# Designing a minibinder for a phage tail assembly protein

The site on this phage tail assembly protein from Alphaproteobacteria poses a mixed chemical problem. Its largely helical surface sets acidic and basic side chains beside exposed hydrophobic ones, so a binder has to cover the greasy patches while accommodating both kinds of charge.

Target sequence: MENAKNPAWLVENEDGSITVNYETRPPKIDGTDVKSLKMREPFVEDQLAADRASSNSAEAEITLISNLCEISPEAVRGLTMRQYSRLQTALSVFIG

Starting binder, 92 residues: MSELERRILRAFELIEEYGTPEQRREAREIRRRYEALQIPFFDEQAAAFSALLSKLEALDPSDPEQREKARRIFKMFLRFMEIAVRDEEAKQ

Computed backbone of the complex, before any changes:
Amino acid sequence: MENAKNPAWLVENEDGSITVNYETRPPKIDGTDVKSLKMREPFVEDQLAADRASSNSAEAEITLISNLCEISPEAVRGLTMRQYSRLQTALSVFIG
Amino acid sequence: MSELERRILRAFELIEEYGTPEQRREAREIRRRYEALQIPFFDEQAAAFSALLSKLEALDPSDPEQREKARRIFKMFLRFMEIAVRDEEAKQ
């Protein structure tokens, strides 16, 4: 069974991380336009840490993405839903 | 009803049947909120849900050997849905 092709803005890196590219409307993080975000492959501890830090599912996901992309939770909350949804797609690639 | 919406509702049904007790409770709450809304899934959002749902649809949660993996996907699905529902609720 063949897997679906990744979108053009999602790149699986050789080290197992995923780069999410923002060709248009890049997120502004700490006052700077960010053209890409790199999401490292999650360890089991990353999931456990996100669960411990959070009171609900939305906060847990925000915390997880914050840790994997090495941006603050405030930066994650500041993403538009379009920008955020690209990171969710990256998370789905790691589930397998 | 769109194909994506049918897949989402099917995922809720699977969680309510095969999820942990906590996942079943969470799914019932989120599904109720989801069904009360009309979320206009844009392309990136639809892609995120489709990618996750494809992973789930490759499993048979009624099979005990596959159920634990399905439950890990259930967890991520509920997270995706909570975010989407909260975003739509905030637009009211």
């Amino acid at each position: 069974m063949e897997n679906a092709k990744n979108p053009a803005w999602l790149v699986e890196n050789e080290d197992g991380s995923i780069t999410v590219n923002y060709e248009t409307r890049p997120p502004k993080i700490d006052g700077t336009d960010v053209k890409s975000l790199k999401m490292r492959e999650p360890f089991v501890e990353d999931q456990l840490a996100a669960d411990r830090a959070s009171s609900n599912s939305a906060e847990a996901e925000i915390t997880l993405i914050s840790n994997l992309c090495e941006i603050s939770p405030e930066a994650v909350r500041g993403l538009t839903m379009r920008q955020y949804s690209r990171l969710q797609t990256a998370l789905s690639v790691f589930i397998g | 009803m769109s194909e994506l919406e049918r897949r989402i509702l099917r995922a809720f049904e699977l969680i309510e049947e095969y999820g942990t007790p906590e996942q079943r409770r969470e799914a019932r709450e989120i599904r109720r909120r989801y069904e009360a809304l009309q979320i206009p899934f844009f392309d990136e959002q639809a892609a995120a849900f489709s990618a996750l749902l494809s992973k789930l649809e490759a499993l048979d949660p009624s099979d005990p050997e596959q159920r634990e993996k399905a439950r890990r996907i259930f967890k991520m699905f509920l997270r995706f849905m909570e975010i989407a529902v909260r975003d739509e609720e905030a637009k009211q």

All structures and binding effects here are computed estimates, untested by experiment. Each mutant is made from and compared with the reference, the best design up to that point. Mutated residues belong to the binder, and the partners they touch belong to the target.

## Phe42 to Tyr, Glu82 to Arg

Phe42, in a loop, lies against the target's Met81, Arg82 and Ser85, while Glu82 in helix 4 meets Ser57 and Ala58. This mutant is predicted to be a far weaker binder than the reference. No reliable complex emerges, so neither the added hydroxyl nor the charge reversal can be singled out.

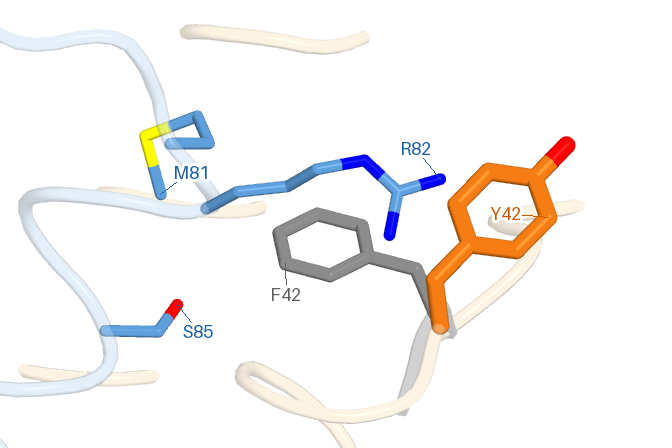
Phe42 to Tyr beside target Met81, Arg82 and Ser85, with the old side chain gray, the new one orange and target residues blue. Each close-up shows one of several predicted models, with close polar atoms joined by dashes; the text goes by what most predictions agree on, which may be fewer bonds.

## Arg79 to Lys, Phe80 to Met

In helix 4, Arg79 hydrogen-bonds to Gln47, forms a salt bridge with Asp51 and touches Ser57 and Glu61. Phe80 rests on Glu61 and Gln88. Set against the reference, the mutant is expected to bind much more weakly. Its placement is uncertain, but keeping a positive charge and a hydrophobic neighbor appears insufficient.

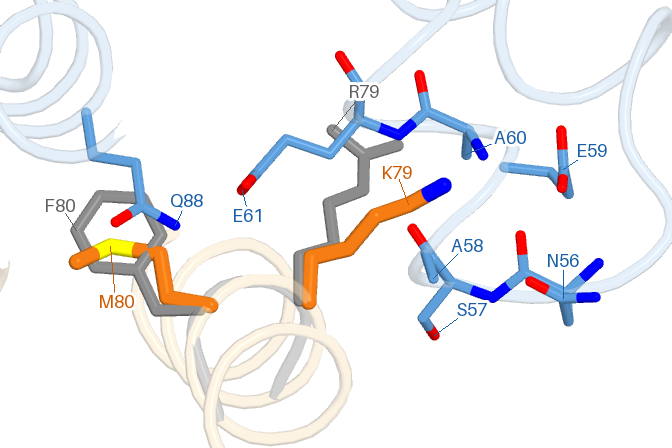
Arg79 to Lys and Phe80 to Met, overlaid on the reference pose near target Ser57, Glu61 and Gln88.

## Phe42 to Leu, Ala48 to Glu

Phe42 covers Met81, Arg82 and Ser85. Ala48 in helix 3 sits against Gln88, with a backbone hydrogen bond to Thr89. The predicted effect on binding is a large reduction. No dependable pose results, though glutamate may be too big for so close an approach.

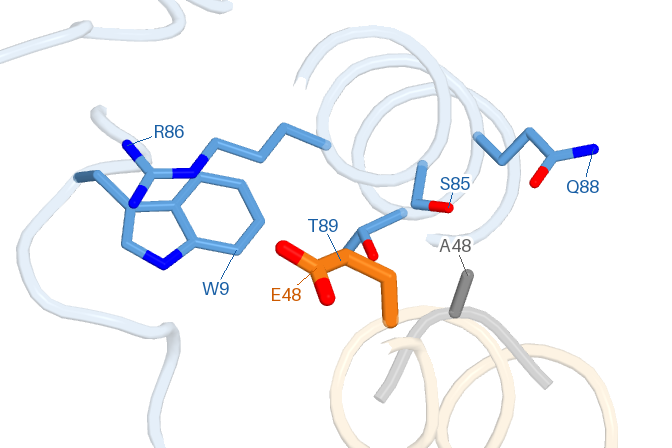
Ala48 to Glu, superimposed on the reference pose near target Gln88 and Thr89.

## Leu52 to Tyr, Phe80 to Met

Leu52 in helix 3 touches Ser92, and Phe80 spans Glu61 and Gln88. The mutant behaves in the model as a severely compromised binder. Tyr52 adds a hydrogen bond to the Ser92 backbone and reaches Ile95, but Met80 keeps only Gln88, and binder Ile83 trades Ile62 for Glu61. Poorer packing along helix 4 may outweigh the gains.

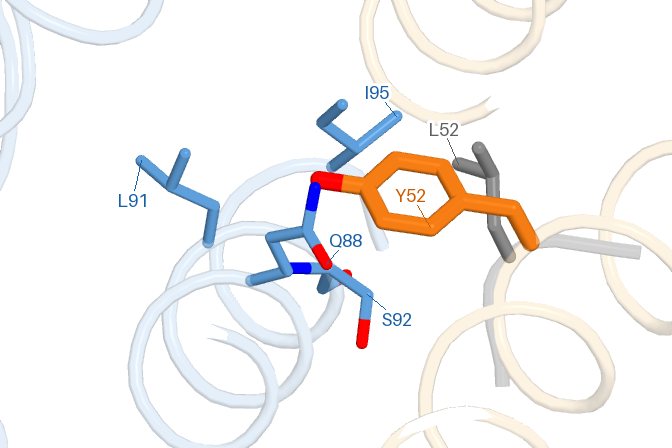
Leu52 to Tyr beside target Ser92 and Ile95.

## Ala47 to Glu, Asp87 to Tyr

Ala47 in helix 3 only grazes Thr89, and Asp87 in helix 4 lies against Met81. With these mutations, predicted affinity rises, and the mutant becomes the reference. Glu47 brushes Pro7, Trp9 and Thr89, Tyr87 rests on Met81, and binder Phe42 loses Ser85. An aromatic ring plausibly suits methionine better than a carboxylate does, although neither mutation is tested alone.

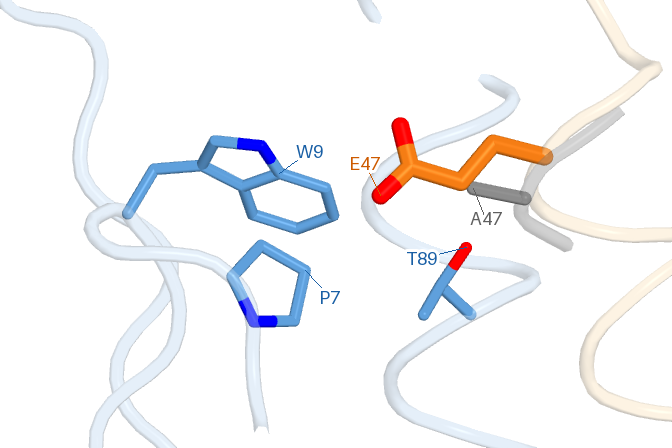
Ala47 to Glu near target Pro7, Trp9 and Thr89.

## Glu26 to Thr, Ile73 to Trp

Glu26 in helix 2 hydrogen-bonds to Ser57, and Ile73 in helix 4 contacts Ile95. Built from the new reference, this mutant is predicted to be the weaker binder by far. The model cannot place it with confidence. Threonine may fall short of the serine, or tryptophan may crowd Ile95.

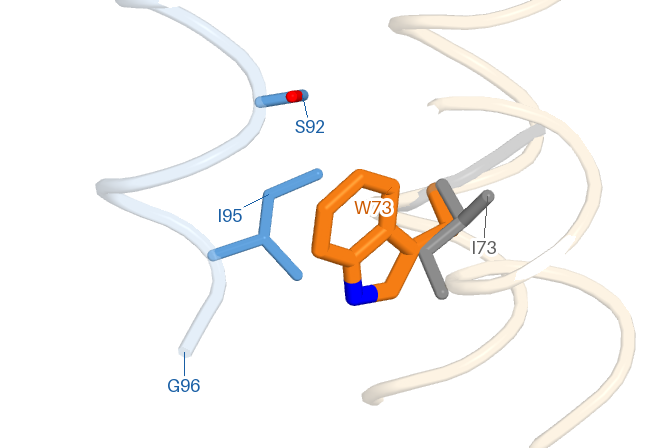
Ile73 to Trp, laid over the reference pose near target Ser92, Ile95 and Gly96.

## Gln45 to Asn, Tyr87 to Met

Gln45 in helix 3 and Tyr87 both touch Met81, and Gln45 also hydrogen-bonds to Gln88. Beside the reference, the mutant is a much poorer binder in the prediction. Its binding mode is unresolved, but two smaller side chains could leave Met81 less well covered.

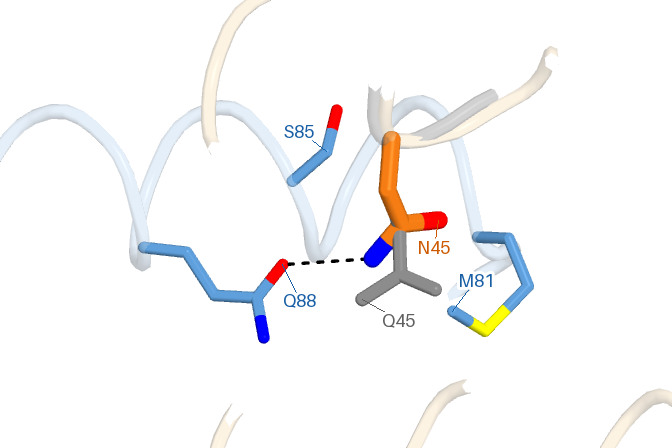
Gln45 to Asn near target Met81, Ser85 and Gln88.

## Glu44 to Asp, Arg79 to Val

Glu44 in helix 3 touches Met81 and Arg82 and makes a backbone hydrogen bond to Ser85. Arg79 holds its polar links to Gln47 and Asp51. The computed effect on binding is about neutral, and the reference stays.

Asp44 touches Arg82 and forms a salt bridge with the target's Arg86. Val79 keeps Ser57 and Glu61 but gives up both polar links, while binder Glu26 and Glu82 lose their hold on Ser57 and the latter on Ala58. The new ion pair may offset these losses, and Arg79 seems replaceable in this setting.

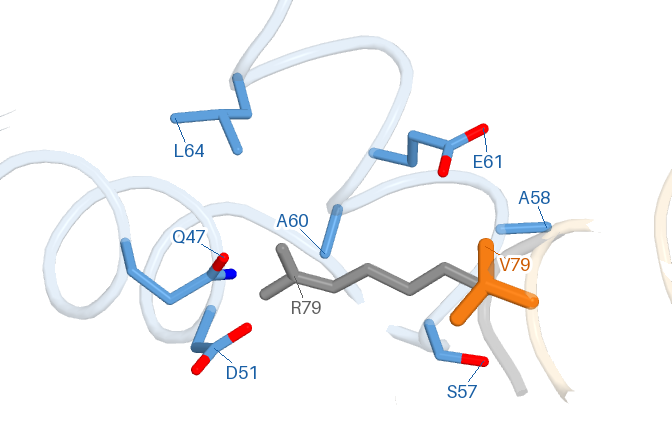
Arg79 to Val among target Gln47, Asp51, Ser57 and Glu61.

## Arg79 to Leu, Phe80 to Met

Arg79 reaches Gln47, Asp51, Ser57 and Glu61, with Phe80 alongside on Glu61 and Gln88. The mutant is modeled as a greatly weakened binder. Leu79 retains only Ser57 and Met80 only Gln88, and binder Glu26 and Glu82 again disengage. Since valine at 79 is tolerated alongside Asp44, and every Met80 mutant so far fares badly, suspicion falls on the missing ring.

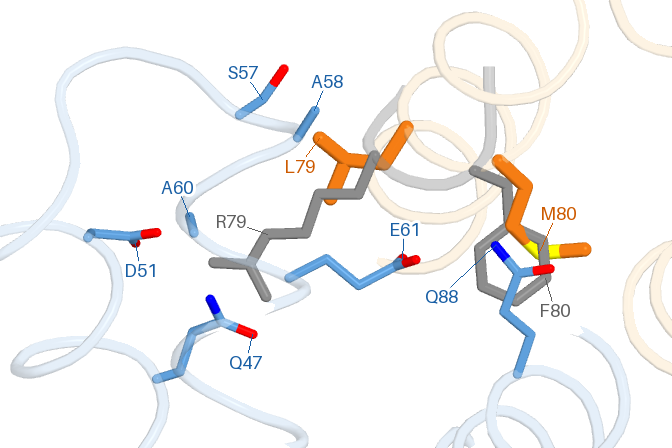
Arg79 to Leu and Phe80 to Met near target Asp51, Ser57, Glu61 and Gln88.

## Lys55 to Ile, Tyr87 to Val

Lys55 in helix 3 lies along Ser92 and Ile95, and Tyr87 covers Met81. When both are replaced, expected affinity falls sharply. No convincing complex forms in the model. These short, branched side chains may lack the necessary reach.

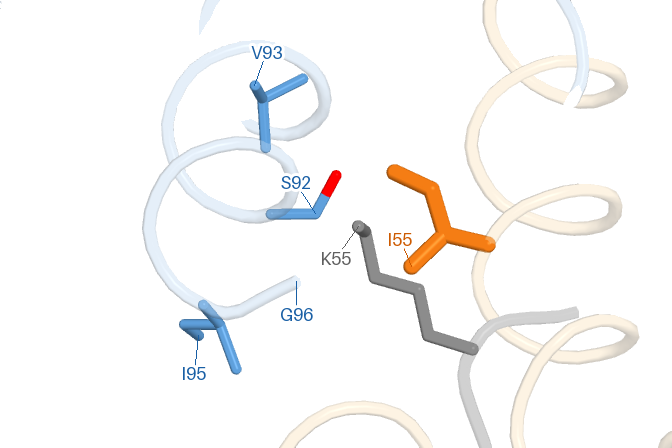
Lys55 to Ile beside target Ser92, Val93 and Ile95.

## Phe42 to Asn, Glu82 to Asp

In the current reference, Phe42 has no persistent target contact, and Glu82 touches Ser57 and Ala58. The mutant is predicted to be the stronger binder, and both mutations are carried forward into a new reference.

Asn42 meets the target's Arg82, and Asp82 adds hydrogen bonds to the backbone of Ser57 and Ala58. Binder Glu44 also gains contact with target Arg86, and binder Arg86 with Asn56. The shorter acid probably fits the backbone amides at the start of this target helix, though Asn42 may share the credit.

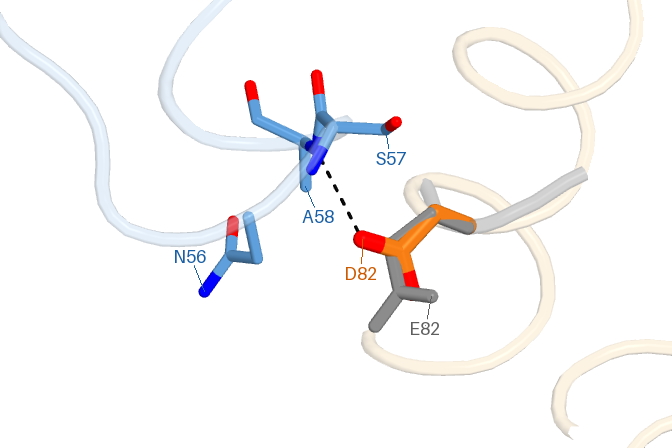
Glu82 to Asp beside target Asn56, Ser57 and Ala58.

## Phe80 to Tyr, Asp82 to Glu

Phe80 sits on Glu61 and Gln88, while Asp82 bonds to the Ser57 and Ala58 backbone. Compared with the reference, the mutant is expected to be a weaker binder. Tyr80 keeps its packing and hydrogen-bonds to the Gln88 backbone, and binder Asp43 and Glu44 gain salt bridges to target Arg82. However, Glu82 loses the backbone bonds and binder Met76 loses Ser92. This supports a preference for aspartate without clearing the tyrosine.

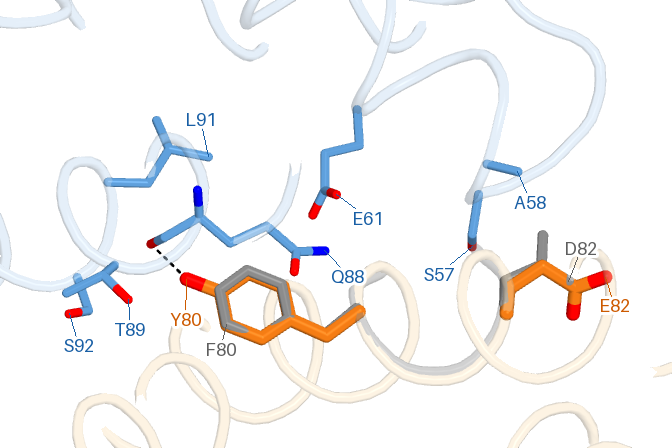
Phe80 to Tyr and Asp82 to Glu near target Ser57, Ala58, Glu61 and Gln88.

## Asp82 to Leu, Ile83 to Trp

Asp82 engages Ser57 and Ala58, and Ile83 in helix 4 nestles among Ala58, Ile62, Met81 and Tyr84. The modeled effect is a steep reduction in binding. Trp83 hydrogen-bonds to Tyr84 and the Ala58 backbone and reaches Glu61, but leaves Met81. Leu82 touches only Ala58, and binder Glu26 and Arg86 release Ser57 and Asn56. The indole's new bonds apparently cannot make up for this lost anchoring.

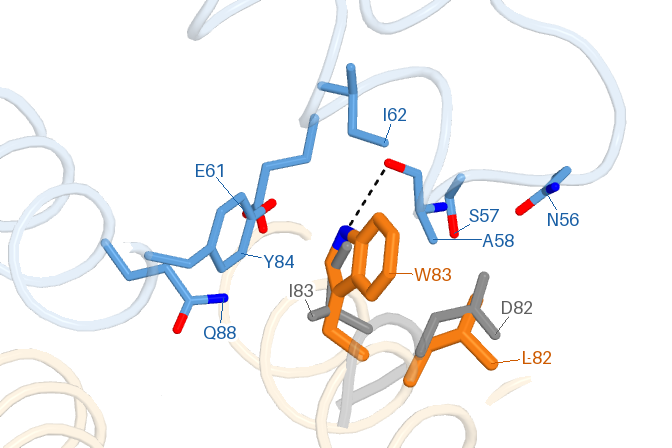
Ile83 to Trp and Asp82 to Leu near target Ser57, Ala58, Ile62 and Tyr84.

## Glu44 to Lys, Asp82 to Ala

Glu44 touches the target's Arg82 and pairs with its Arg86, while Asp82 holds the Ser57 and Ala58 backbone. The mutant behaves computationally as a heavily impaired binder. Its pose is undetermined, but lysine would probably be repelled by the arginines, and alanine has no side-chain hydrogen-bond acceptor.

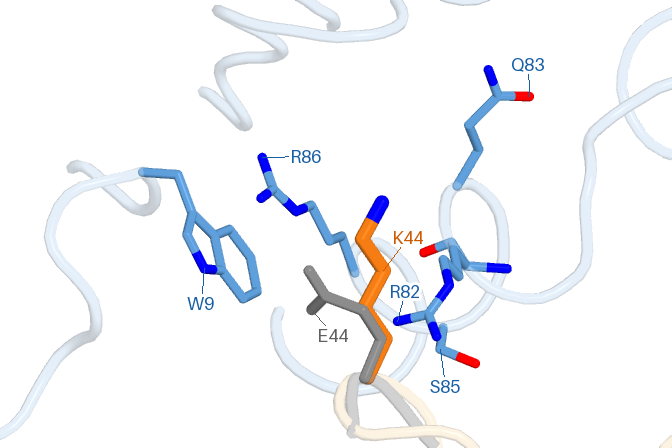
Glu44 to Lys, overlaid on the reference pose near target Arg82 and Arg86.

## Lys55 to Met, Leu78 to Asn

Lys55 lies along Ser92 and Ile95 and hydrogen-bonds to the Ile95 backbone. Leu78 in helix 4 just skims Ser57. With these mutations, predicted affinity drops a long way. No trustworthy pose is found. Methionine lacks lysine's hydrogen-bonding tip, and asparagine might destabilize the helix.

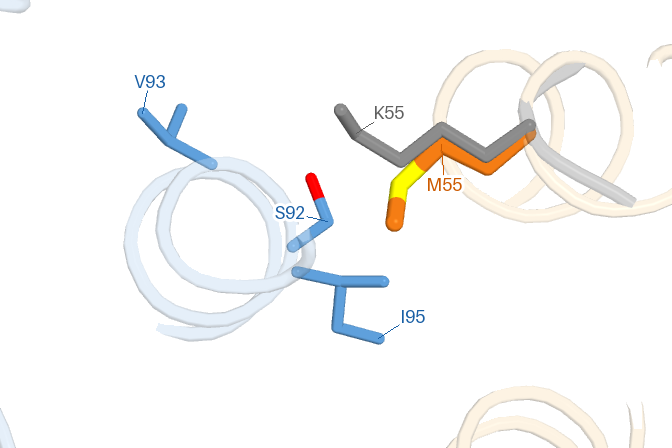
Lys55 to Met, superimposed on the reference pose near target Ser92, Val93 and Ile95.

## Lys69 to Phe, Arg79 to Tyr

Lys69 in helix 4 hydrogen-bonds to the Gly96 backbone, and Arg79 engages Gln47, Asp51, Ser57 and Glu61. This mutant is computed to be much the weaker binder. Without a credible complex the cause stays open, although two positive charges give way to bulky rings.

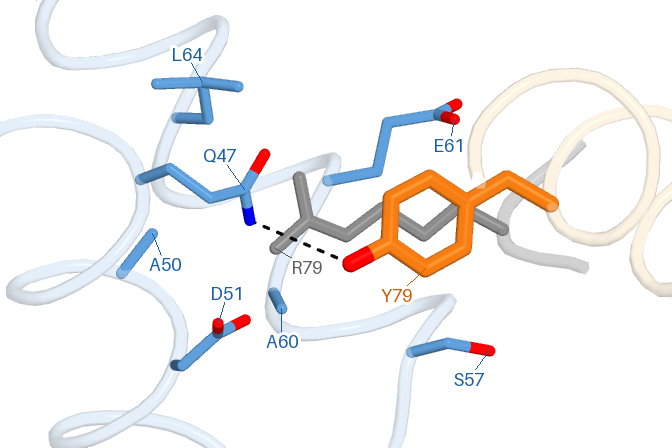
Arg79 to Tyr near target Gln47, Asp51, Ser57 and Glu61.

## Gln45 to Tyr, Arg86 to Glu

Gln45 touches Met81, and the binder's Arg86 in helix 4 touches Asn56. Against the reference, the mutant is predicted to bind far less well. Tyr45 keeps Met81, but Glu86 sits close to the target's Glu59, suggesting repulsion. Binder Asn42 also loses target Arg82, and binder Glu44 its salt bridge to target Arg86.

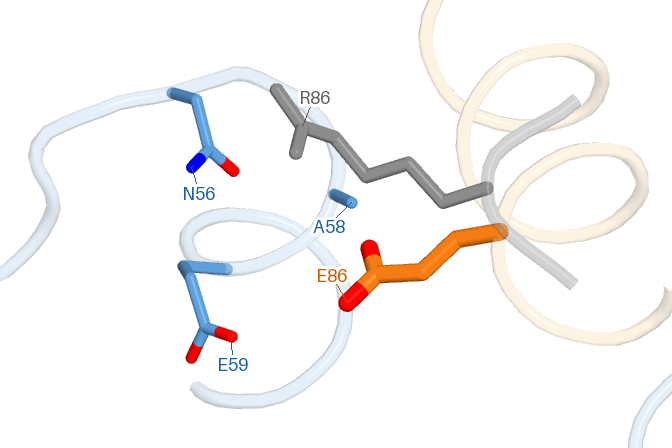
Arg86 to Glu near target Asn56, Ala58 and Glu59.

## Glu26 to Arg, Lys55 to Phe

Glu26 hydrogen-bonds to Ser57, and Lys55 to the Ile95 backbone. The expected effect on binding is a major reduction. The model settles on no clear arrangement. The result fits a need for lysine's flexible chain and amine, but the charge reversal at 26 could equally be responsible.

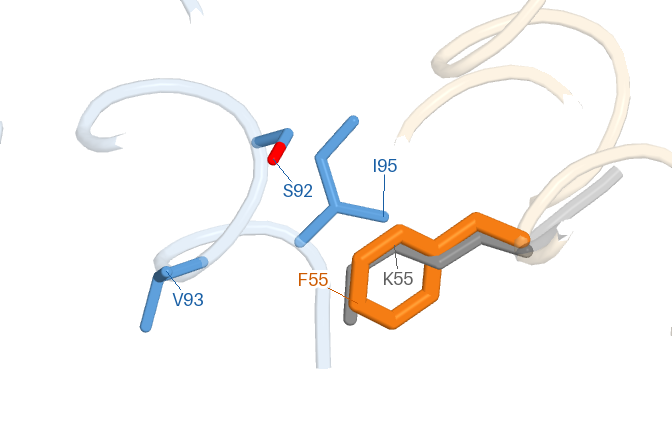
Lys55 to Phe, laid over the reference pose near target Ser92, Val93 and Ile95.

## Glu26 to Leu, Phe80 to Thr

Glu26 bonds to Ser57, and Phe80 bridges Glu61 and Gln88. The mutant is modeled as a much poorer binder. Leu26 makes no lasting target contact, Thr80 reaches only Gln88, and binder Lys55 no longer lies against Ile95. Like methionine, threonine at 80 misses Glu61, suggesting that the ring is needed to span the gap.

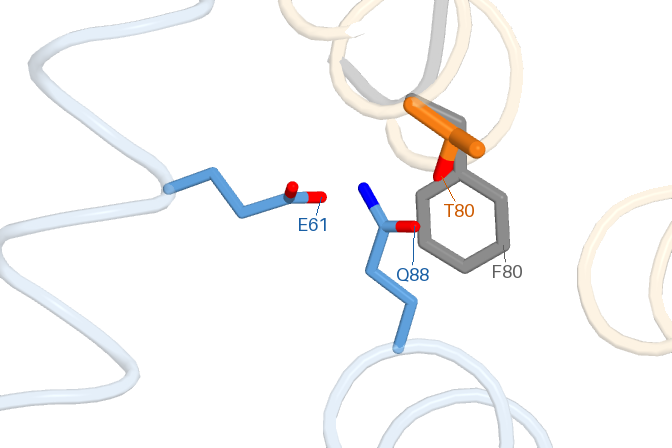
Phe80 to Thr near target Glu61 and Gln88.

## The resulting design

The best design carries Phe42 to Asn, Ala47 to Glu, Glu82 to Asp and Asp87 to Tyr. It is predicted to bind far better than the starting design, with a confidently modeled interface.

Final sequence: MSELERRILRAFELIEEYGTPEQRREAREIRRRYEALQIPFNDEQAEAFSALLSKLEALDPSDPEQREKARRIFKMFLRFMDIAVRYEEAKQ

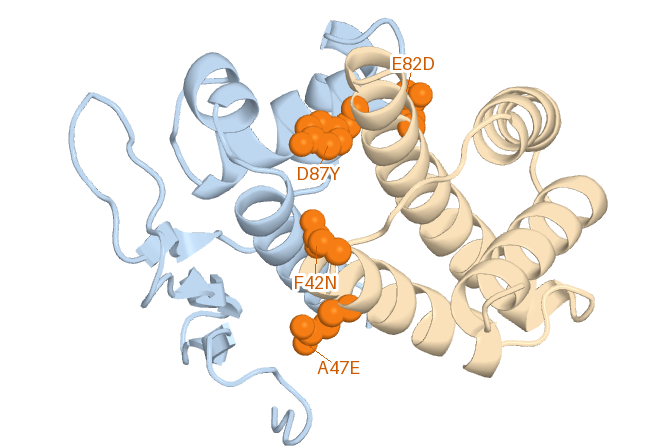
The final complex, with the target pale blue, the binder pale orange and side chains that differ from the start as orange spheres.

## What the target wants

Binder helix 4 carries most of the interface. The predictions favor hydrophobic Ile73 and Met76 against the target's Ile95, Phe80 across Glu61 and Gln88, Ile83 among Ala58, Ile62, Met81 and Tyr84, and aromatic Tyr87 on Met81. Around these, they favor a short acid at binder position 82 for the Ser57 and Ala58 backbone, an acid at 44 facing the target's arginines, Glu26 near Ser57, and lysines at 55 and 69 for the Ile95 and Gly96 backbone. Binder Lys75 and Arg79 pair with Asp51, although valine can stand in at 79 when accompanied by Asp44.

The predictions disfavor a nonaromatic residue at binder position 80, a hydrophobic one at 55 or 82, a positive charge at 44 and a negative charge at 86. Because every mutation comes paired with another, these single-position preferences remain inferences.